# An antibody Fv against a Hansschlegelia Omp19-domain protein

An arginine on a loop stands out at this site, among small glycines and alanines, with a hydrophobic strand and a glutamate-bearing helix nearby. The target is an alkaline proteinase inhibitor/outer membrane lipoprotein Omp19 domain-containing protein from Hansschlegelia, possibly just one domain of it.

Target sequence: MSMPALPEASDLAGQWTIAEGSRTCRLTLTTRPAGRDHAVEADRACLEQLGLGAVVAWRPASDGIGLAAAGGRTIAFLSRRPDGAHALSRPGRADLVLRRG

Starting binder: VH: EVQLVQSGAEVKKPGSSVKVSCKASGYTFTSYFMNWVRQAPGQGLEWMGEILVSLDITFYAQKFQGRVTITADKSTSTAYMELSSLRSEDTAVYYCARNKIFPGGAEAMQYWGQGTTVTVSS VL: DIQMTQSPSSLSASVGDRVTITCRISENSDNYLAWYQQKPGKAPKLLIYAADNLADGVPSRFSGSGSGTDFTLTISSLQPEDFATYYCQHLYGDSWTFGQGTKLEIK

Structure prediction before any mutation:
Amino acid sequence: MSMPALPEASDLAGQWTIAEGSRTCRLTLTTRPAGRDHAVEADRACLEQLGLGAVVAWRPASDGIGLAAAGGRTIAFLSRRPDGAHALSRPGRADLVLRRG
Amino acid sequence: EVQLVQSGAEVKKPGSSVKVSCKASGYTFTSYFMNWVRQAPGQGLEWMGEILVSLDITFYAQKFQGRVTITADKSTSTAYMELSSLRSEDTAVYYCARNKIFPGGAEAMQYWGQGTTVTVSS
Amino acid sequence: DIQMTQSPSSLSASVGDRVTITCRISENSDNYLAWYQQKPGKAPKLLIYAADNLADGVPSRFSGSGSGTDFTLTISSLQPEDFATYYCQHLYGDSWTFGQGTKLEIK
Repeated sequence: MSMPALPEASDLAGQWTIAEGSRTCRLTLTTRPAGRDHAVEADRACLEQLGLGAVVAWRPASDGIGLAAAGGRTIAFLSRRPDGAHALSRPGRADLVLRRG
Repeated sequence: EVQLVQSGAEVKKPGSSVKVSCKASGYTFTSYFMNWVRQAPGQGLEWMGEILVSLDITFYAQKFQGRVTITADKSTSTAYMELSSLRSEDTAVYYCARNKIFPGGAEAMQYWGQGTTVTVSS
Repeated sequence: DIQMTQSPSSLSASVGDRVTITCRISENSDNYLAWYQQKPGKAPKLLIYAADNLADGVPSRFSGSGSGTDFTLTISSLQPEDFATYYCQHLYGDSWTFGQGTKLEIK
């Protein structure tokens, strides 16, 4: 059995949008270092409206994208879907959905 | 204009529990970590744990695992710290503190409550 | 486990002196090291974030330096209002840790 391939940060870097229902924020997944992770660029006030005010970094995983706070604390793991979107489901709330664009 | 206002002083007996509140205003309550830090008389600062309400995440210091419970009420923008099985050495001032995100993604405890004195005596 | 050693535990100095306080940690803390000042009966006040960045409203006589495992807080010209206890703080993984504190007494 082989391990799933880990995507390179450069494969996932670029302009994304994260949404909860109709609330959306532009997110840039950069390749710039943030500790052992990569920096996220976004409007902080917009992220606050989604409950993501603590997000400053990201990392690739074989099955998704982790969004992290300082120190590498992963606070949201968005699982890859067949259409290339990434999502986190939460009870009683709309999914957090991350898409290219 | 971030403000953190804590509940009043408490006197408790050994073996009981205490629940301290921290009411937040001036920011999106659910979107940032809220921390609890204590300080025994004449002693240093001691981190107890933190909560991020939007994603239902709690981290606890190992020393307090099993005795501390950190919760929050979104409707009142209030965080709570409950410490059980109190002992005399739990006598301390208990602070809530909210992290601030700084340029470059750094994080530090910029905003502090006024502190709540808990005295545990028989 | 992360070990933090803050030194000295206390010191006395005269107004105008240059004072240094050190914090040594067992793991790398590049963007996670902060310094706080605390006066008796008050909550801590942030002085320095990310090892060497001055927080808003903090006098320029305060500075931080260091990287990796060794960090220093410097007061370039000590003032009477600097009587306080100083704490370093580190974030590693999912845990915050404070140093033991340094009590600064003004002669």

HC and LC mark the binder's heavy and light chains, each numbered sequentially; residues without a chain label are the target's. Every structure and effect here comes from computer prediction, not measurement. Each candidate is compared with the template, the best design so far.

## The heavy-chain loops and the Glu48 helix

Would HC V53P, at a CDR-H2 valine with no steady target contact, weaken the binder's hold? Probably not: the predicted hold tightens, and the mutation joins the template. The proline makes no steady contact either, so contacts do not explain the gain, though it may stiffen the loop usefully.

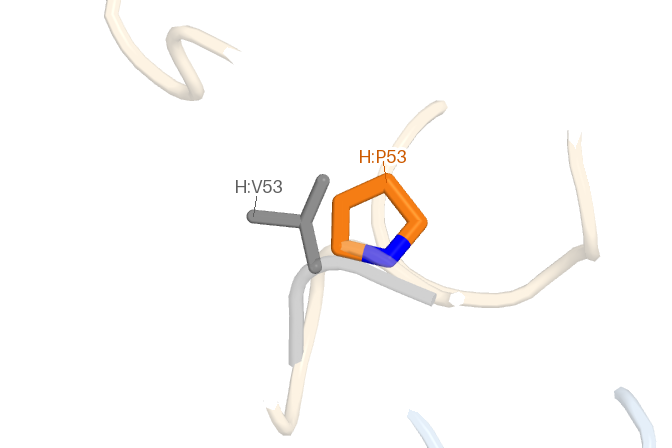
HC V53P, with no target residue near enough to draw; close-ups show old side chains in gray, new ones in orange and target residues in blue. Only one of the repeated predictions is pictured each time, with dashes for its possible hydrogen bonds; the text counts only contacts that most of the models share.

HC Ser31 in CDR-H1 hydrogen-bonds to the backbones of Glu48 and Ala54 and rests against Glu48 and Gly51, while HC Ala106 in CDR-H3 has no steady contact. Does HC S31L + HC A106S increase binding, decrease it or leave it unchanged? Predicted binding decreases sharply. No reliable pose emerges, and neither mutation can be blamed alone.

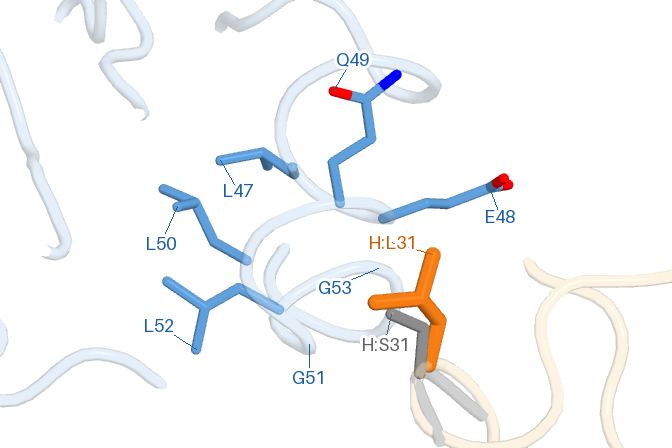
HC S31L, overlaid on the template's pose, beside target residues Leu47 to Gly53.

Imagine HC S31L + LC S29I, which replaces the same serine and a CDR-L1 serine with no steady contact. How would affinity compare? It is predicted to be much higher, and both mutations enter the template. HC Leu31 lies against Gln49, while LC Ile29 makes no steady contact. HC Ile101 gains Glu48 and Gly53 as HC Tyr32 stops packing there. This repacking may help, but the pair alone cannot assign credit.

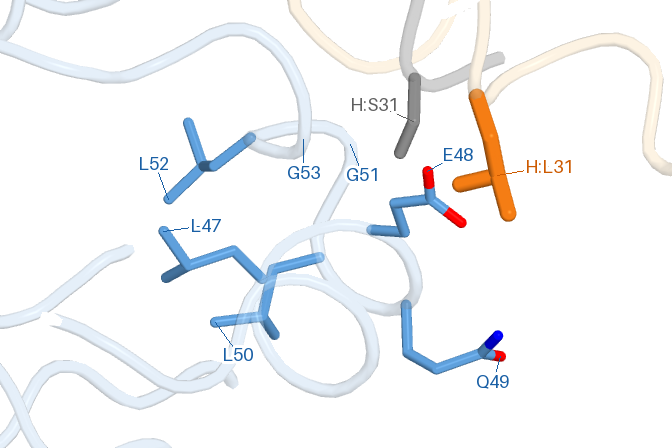
HC S31L beside Glu48, Gln49, Gly51 and their neighbours.

How does HC Y32K rate, replacing a CDR-H1 tyrosine that hydrogen-bonds to Glu48? Very harmful, by prediction. The lysine forms a salt bridge with Glu48, but HC Ile101 loses its contact there. A flexible charged chain may be a poor substitute for a ring that supports neighbouring loops.

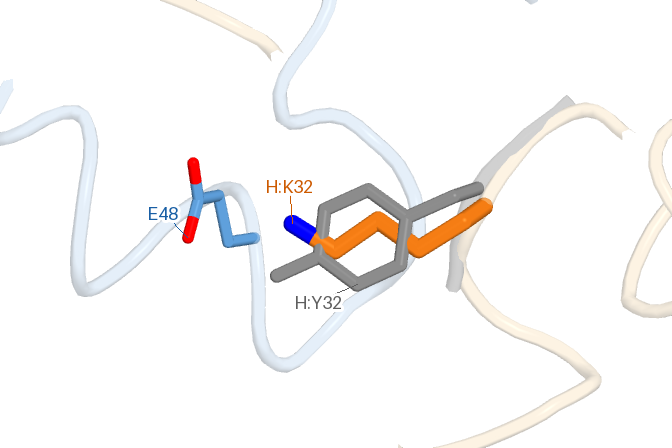
HC Y32K beside Glu48.

## The Gly71–Arg73 loop and the surface beside it

LC Gly93 in CDR-L3 makes a backbone-to-backbone hydrogen bond with Gly71. Would LC G93T loosen the hold? Yes, the modelled hold is weaker. Threonine keeps that bond and adds one to Arg73's backbone, so the contacts do not account for the loss. The loop may prefer glycine's conformational freedom.

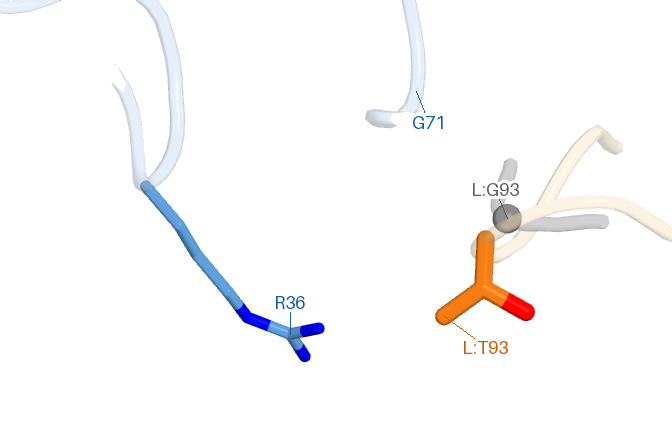
LC G93T near Arg36 and Gly71.

HC Glu50 in CDR-H2 forms a salt bridge with Arg73, and HC Gly105 in CDR-H3 only grazes Arg44, Ala54 and Val56. Which way does HC E50Q + HC G105Q move binding? Steeply down, in the prediction, with no dependable pose. Losing the charge pair or crowding the glycine's space could each be responsible.

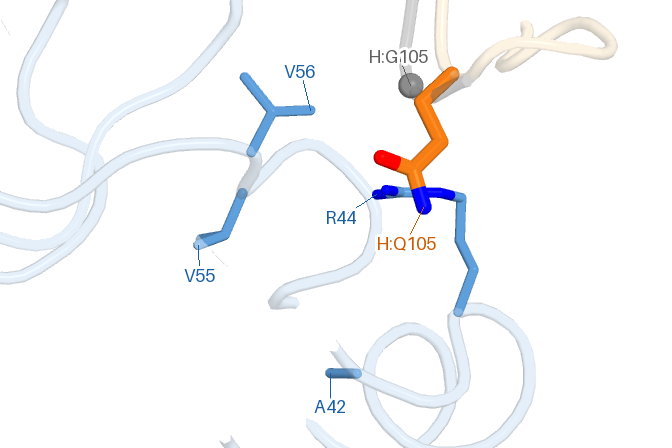
HC G105Q, overlaid on the template's pose, near Ala42, Arg44, Val55 and Val56.

Suppose the only change is HC L31V, shortening the leucine that lies against Gln49. What becomes of affinity? It is expected to be far lower. Valine touches Glu48 instead, and HC Ile101 loses Glu48 and Gly53. Hydrophobicity alone seems insufficient; leucine's reach or shape probably matters.

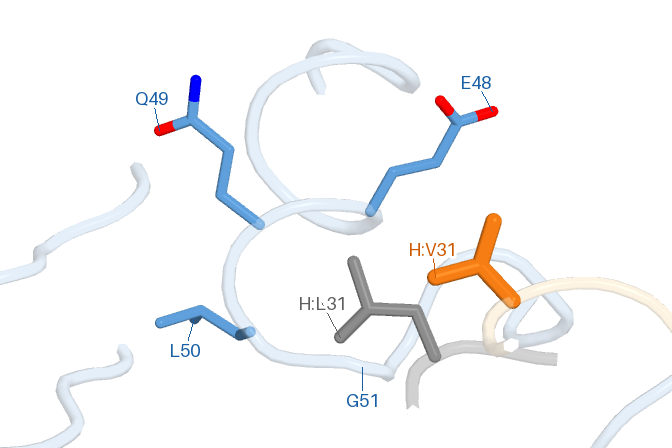
HC L31V beside Glu48, Gln49, Leu50 and Gly51.

HC Leu52 in CDR-H2 brushes Gly51 and Ile75, and LC Asp94 in CDR-L3 brushes Arg73 and Thr74. What is the verdict on HC L52W + LC D94Q? Most likely very harmful to predicted binding. The complex has no trustworthy pose. Tryptophan may be too bulky, or the negative charge near Arg73 may be missed.

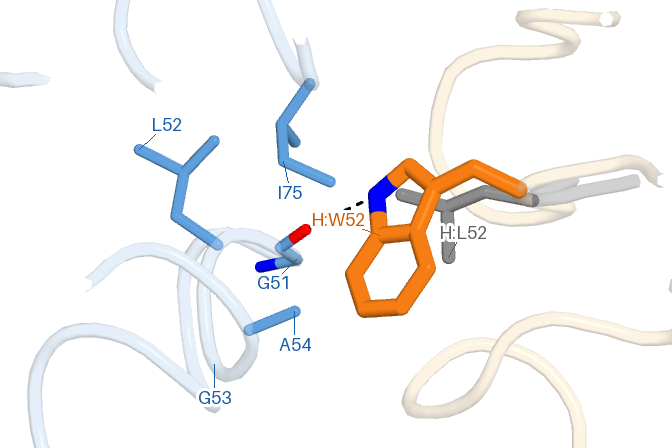
HC L52W near Gly51, Leu52, Gly53, Ala54 and Ile75.

## CDR-H1 and the light-chain loops

Would HC L31S, exchanging the leucine on Gln49 for the original serine, compromise the hold? Yes, the computed hold weakens greatly. Serine recovers its hydrogen bonds to Glu48 and Ala54, but HC Ile101 loses Glu48 and Gly53. Since LC Ile29 remains, this isolates the leucine's value: the packing it permits apparently outweighs those bonds.

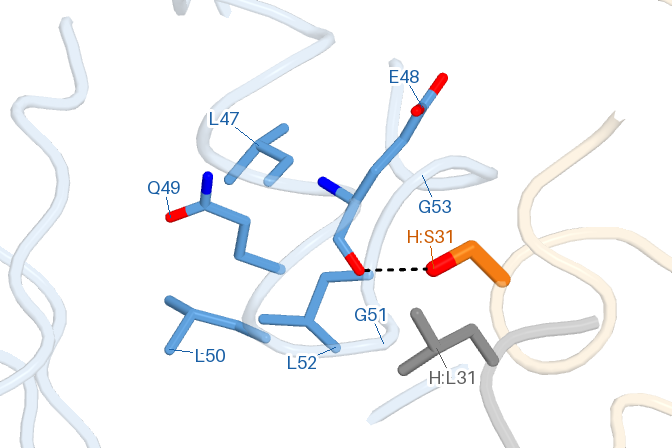
HC L31S beside target residues Leu47 to Gly53.

HC Glu50 pairs with Arg73, and LC Tyr32 in CDR-L1 covers Ala70 and Gly71. Does binding rise, fall or hold with HC E50W + LC Y32K? It is predicted to fall steeply, and no pose is convincing. Both a salt bridge and an aromatic contact are at stake, and their effects cannot be separated.

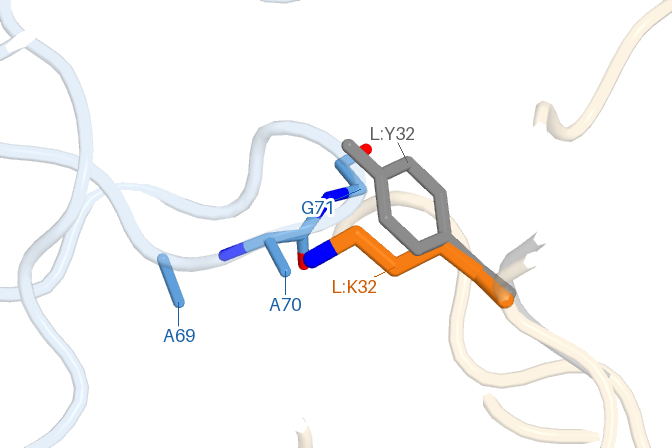
LC Y32K, overlaid on the template's pose, near Ala69, Ala70 and Gly71.

Picture LC Y32K + LC G93S, changing that tyrosine and the glycine bonded to Gly71. Where would affinity stand? Far below the template's, by prediction, with the pose unresolved. Both positions meet the same target loop, whose small residues plausibly suit a flat ring and close backbone approach.

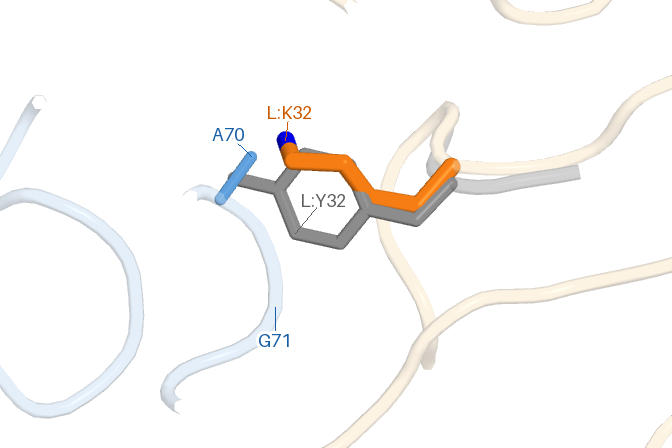
LC Y32K, overlaid on the template's pose, beside Ala70 and Gly71.

How should HC L31S + LC Y32D be rated, replacing the leucine on Gln49 and the tyrosine on Ala70 and Gly71? As severely harmful to expected binding. The pose shifts, serine resumes its hydrogen bonds, and aspartate finds no steady partner. HC L31S is already costly alone, so the aspartate's share is uncertain.

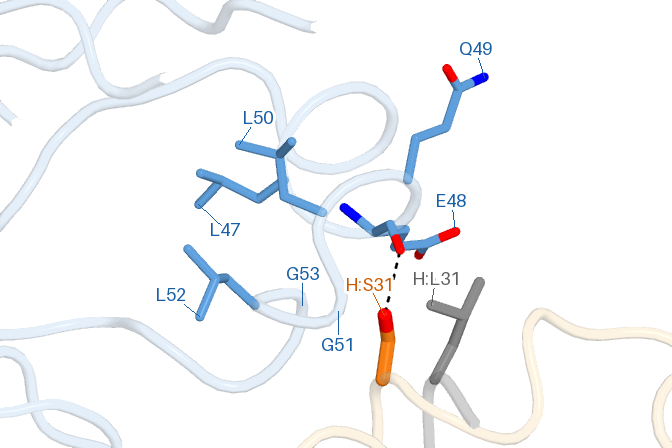
HC L31S near Glu48, Gln49, Gly51 and their neighbours.

## The core and rim of the interface

HC Gly105 skims Arg44, Ala54 and Val56, while LC Tyr92 in CDR-L3 rests on Gly71. Would HC G105L + LC Y92S undermine the hold? Yes, badly, according to the prediction. Leucine packs against Ala34, Val56 and Ala70 and bonds to Gly71 through its backbone, but serine makes no steady contact and HC Leu31 leaves Gln49. The added bulk or the missing ring may unsettle the fit.

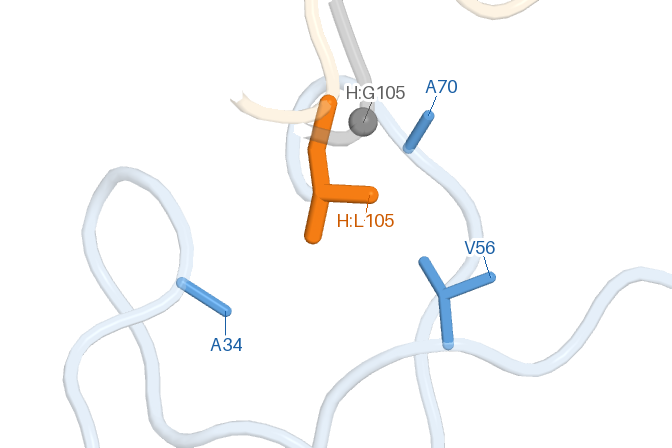
HC G105L near Ala34, Val56 and Ala70, with the old binder laid onto the new pose.

What does HC E50K, reversing the charge of Arg73's salt-bridge partner, do to binding? Predicted binding decreases drastically, leaving no credible pose. Lysine probably repels Arg73. Together with the glutamine and tryptophan candidates, this suggests a need for negative charge here.

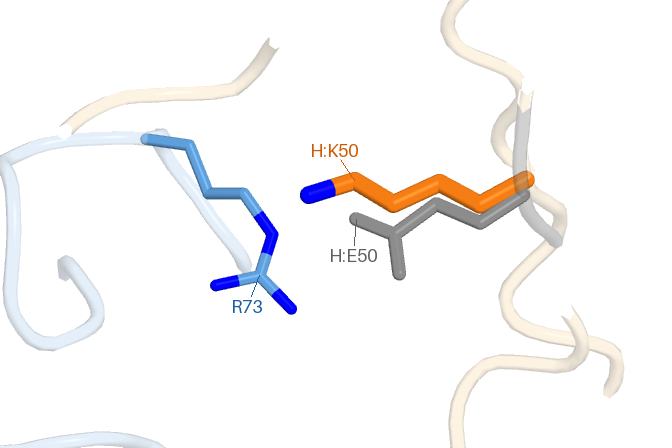
HC E50K, overlaid on the template's pose, beside Arg73.

Consider LC D30Y, at a CDR-L1 aspartate in faint contact with Gly35. How would affinity compare? It is modelled as much lower. Tyrosine packs against Gly35, but HC Leu31 moves from Gln49 to Glu48 and HC Ile101 loses Glu48 and Gly53. Extra bulk at the rim may nudge the binder out of place.

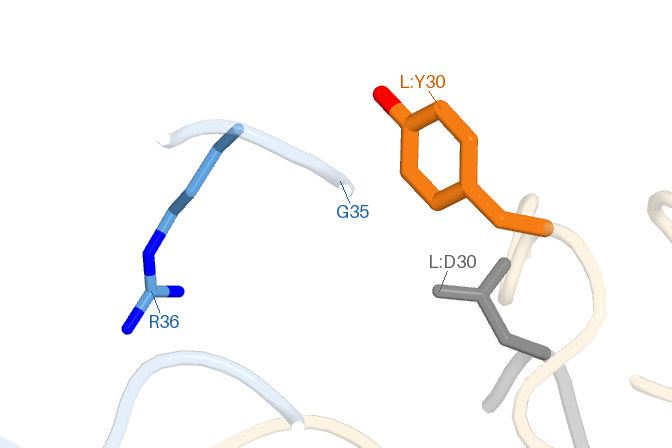
LC D30Y near Gly35 and Arg36.

## The whole interface

The best design carries HC V53P + HC S31L + LC S29I. Its predicted binding is far better than the starting design's, and its interface is modelled with confidence.

Final binder: VH: EVQLVQSGAEVKKPGSSVKVSCKASGYTFTLYFMNWVRQAPGQGLEWMGEILPSLDITFYAQKFQGRVTITADKSTSTAYMELSSLRSEDTAVYYCARNKIFPGGAEAMQYWGQGTTVTVSS VL: DIQMTQSPSSLSASVGDRVTITCRISENIDNYLAWYQQKPGKAPKLLIYAADNLADGVPSRFSGSGSGTDFTLTISSLQPEDFATYYCQHLYGDSWTFGQGTKLEIK

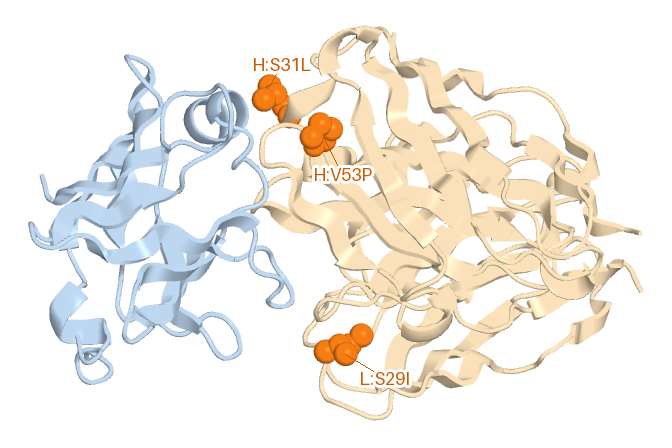
The final complex, with the target pale blue, the binder pale orange and side chains that differ from the start as orange spheres.

The predictions favor acidic partners for Arg73, HC Glu50 and HC Glu107, surrounded by the rings of HC Phe33, HC Phe59 and LC Trp96. Ile75 takes hydrophobic packing from HC Phe33, HC Leu55 and HC Ile57. Of these positions, only HC Glu50 is tested by mutation.

At the helix, they favor HC Leu31 against Gln49 and HC Tyr32 hydrogen-bonded to Glu48, with HC Ile101 packed alongside. Proline suits HC position 53, while the contribution of LC Ile29 is unresolved. The Ala70–Gly71 loop suits LC Gly93 and apparently the rings of LC Tyr32 and LC Tyr92, though those tyrosines are changed only alongside other mutations.

The predictions argue against lysine at HC positions 32 and 50, serine or valine at HC 31, tyrosine at LC 30 and, less certainly, bulk at HC 52 and 105. An added contact is no guarantee of better predicted binding, especially when the packing at the helix is lost.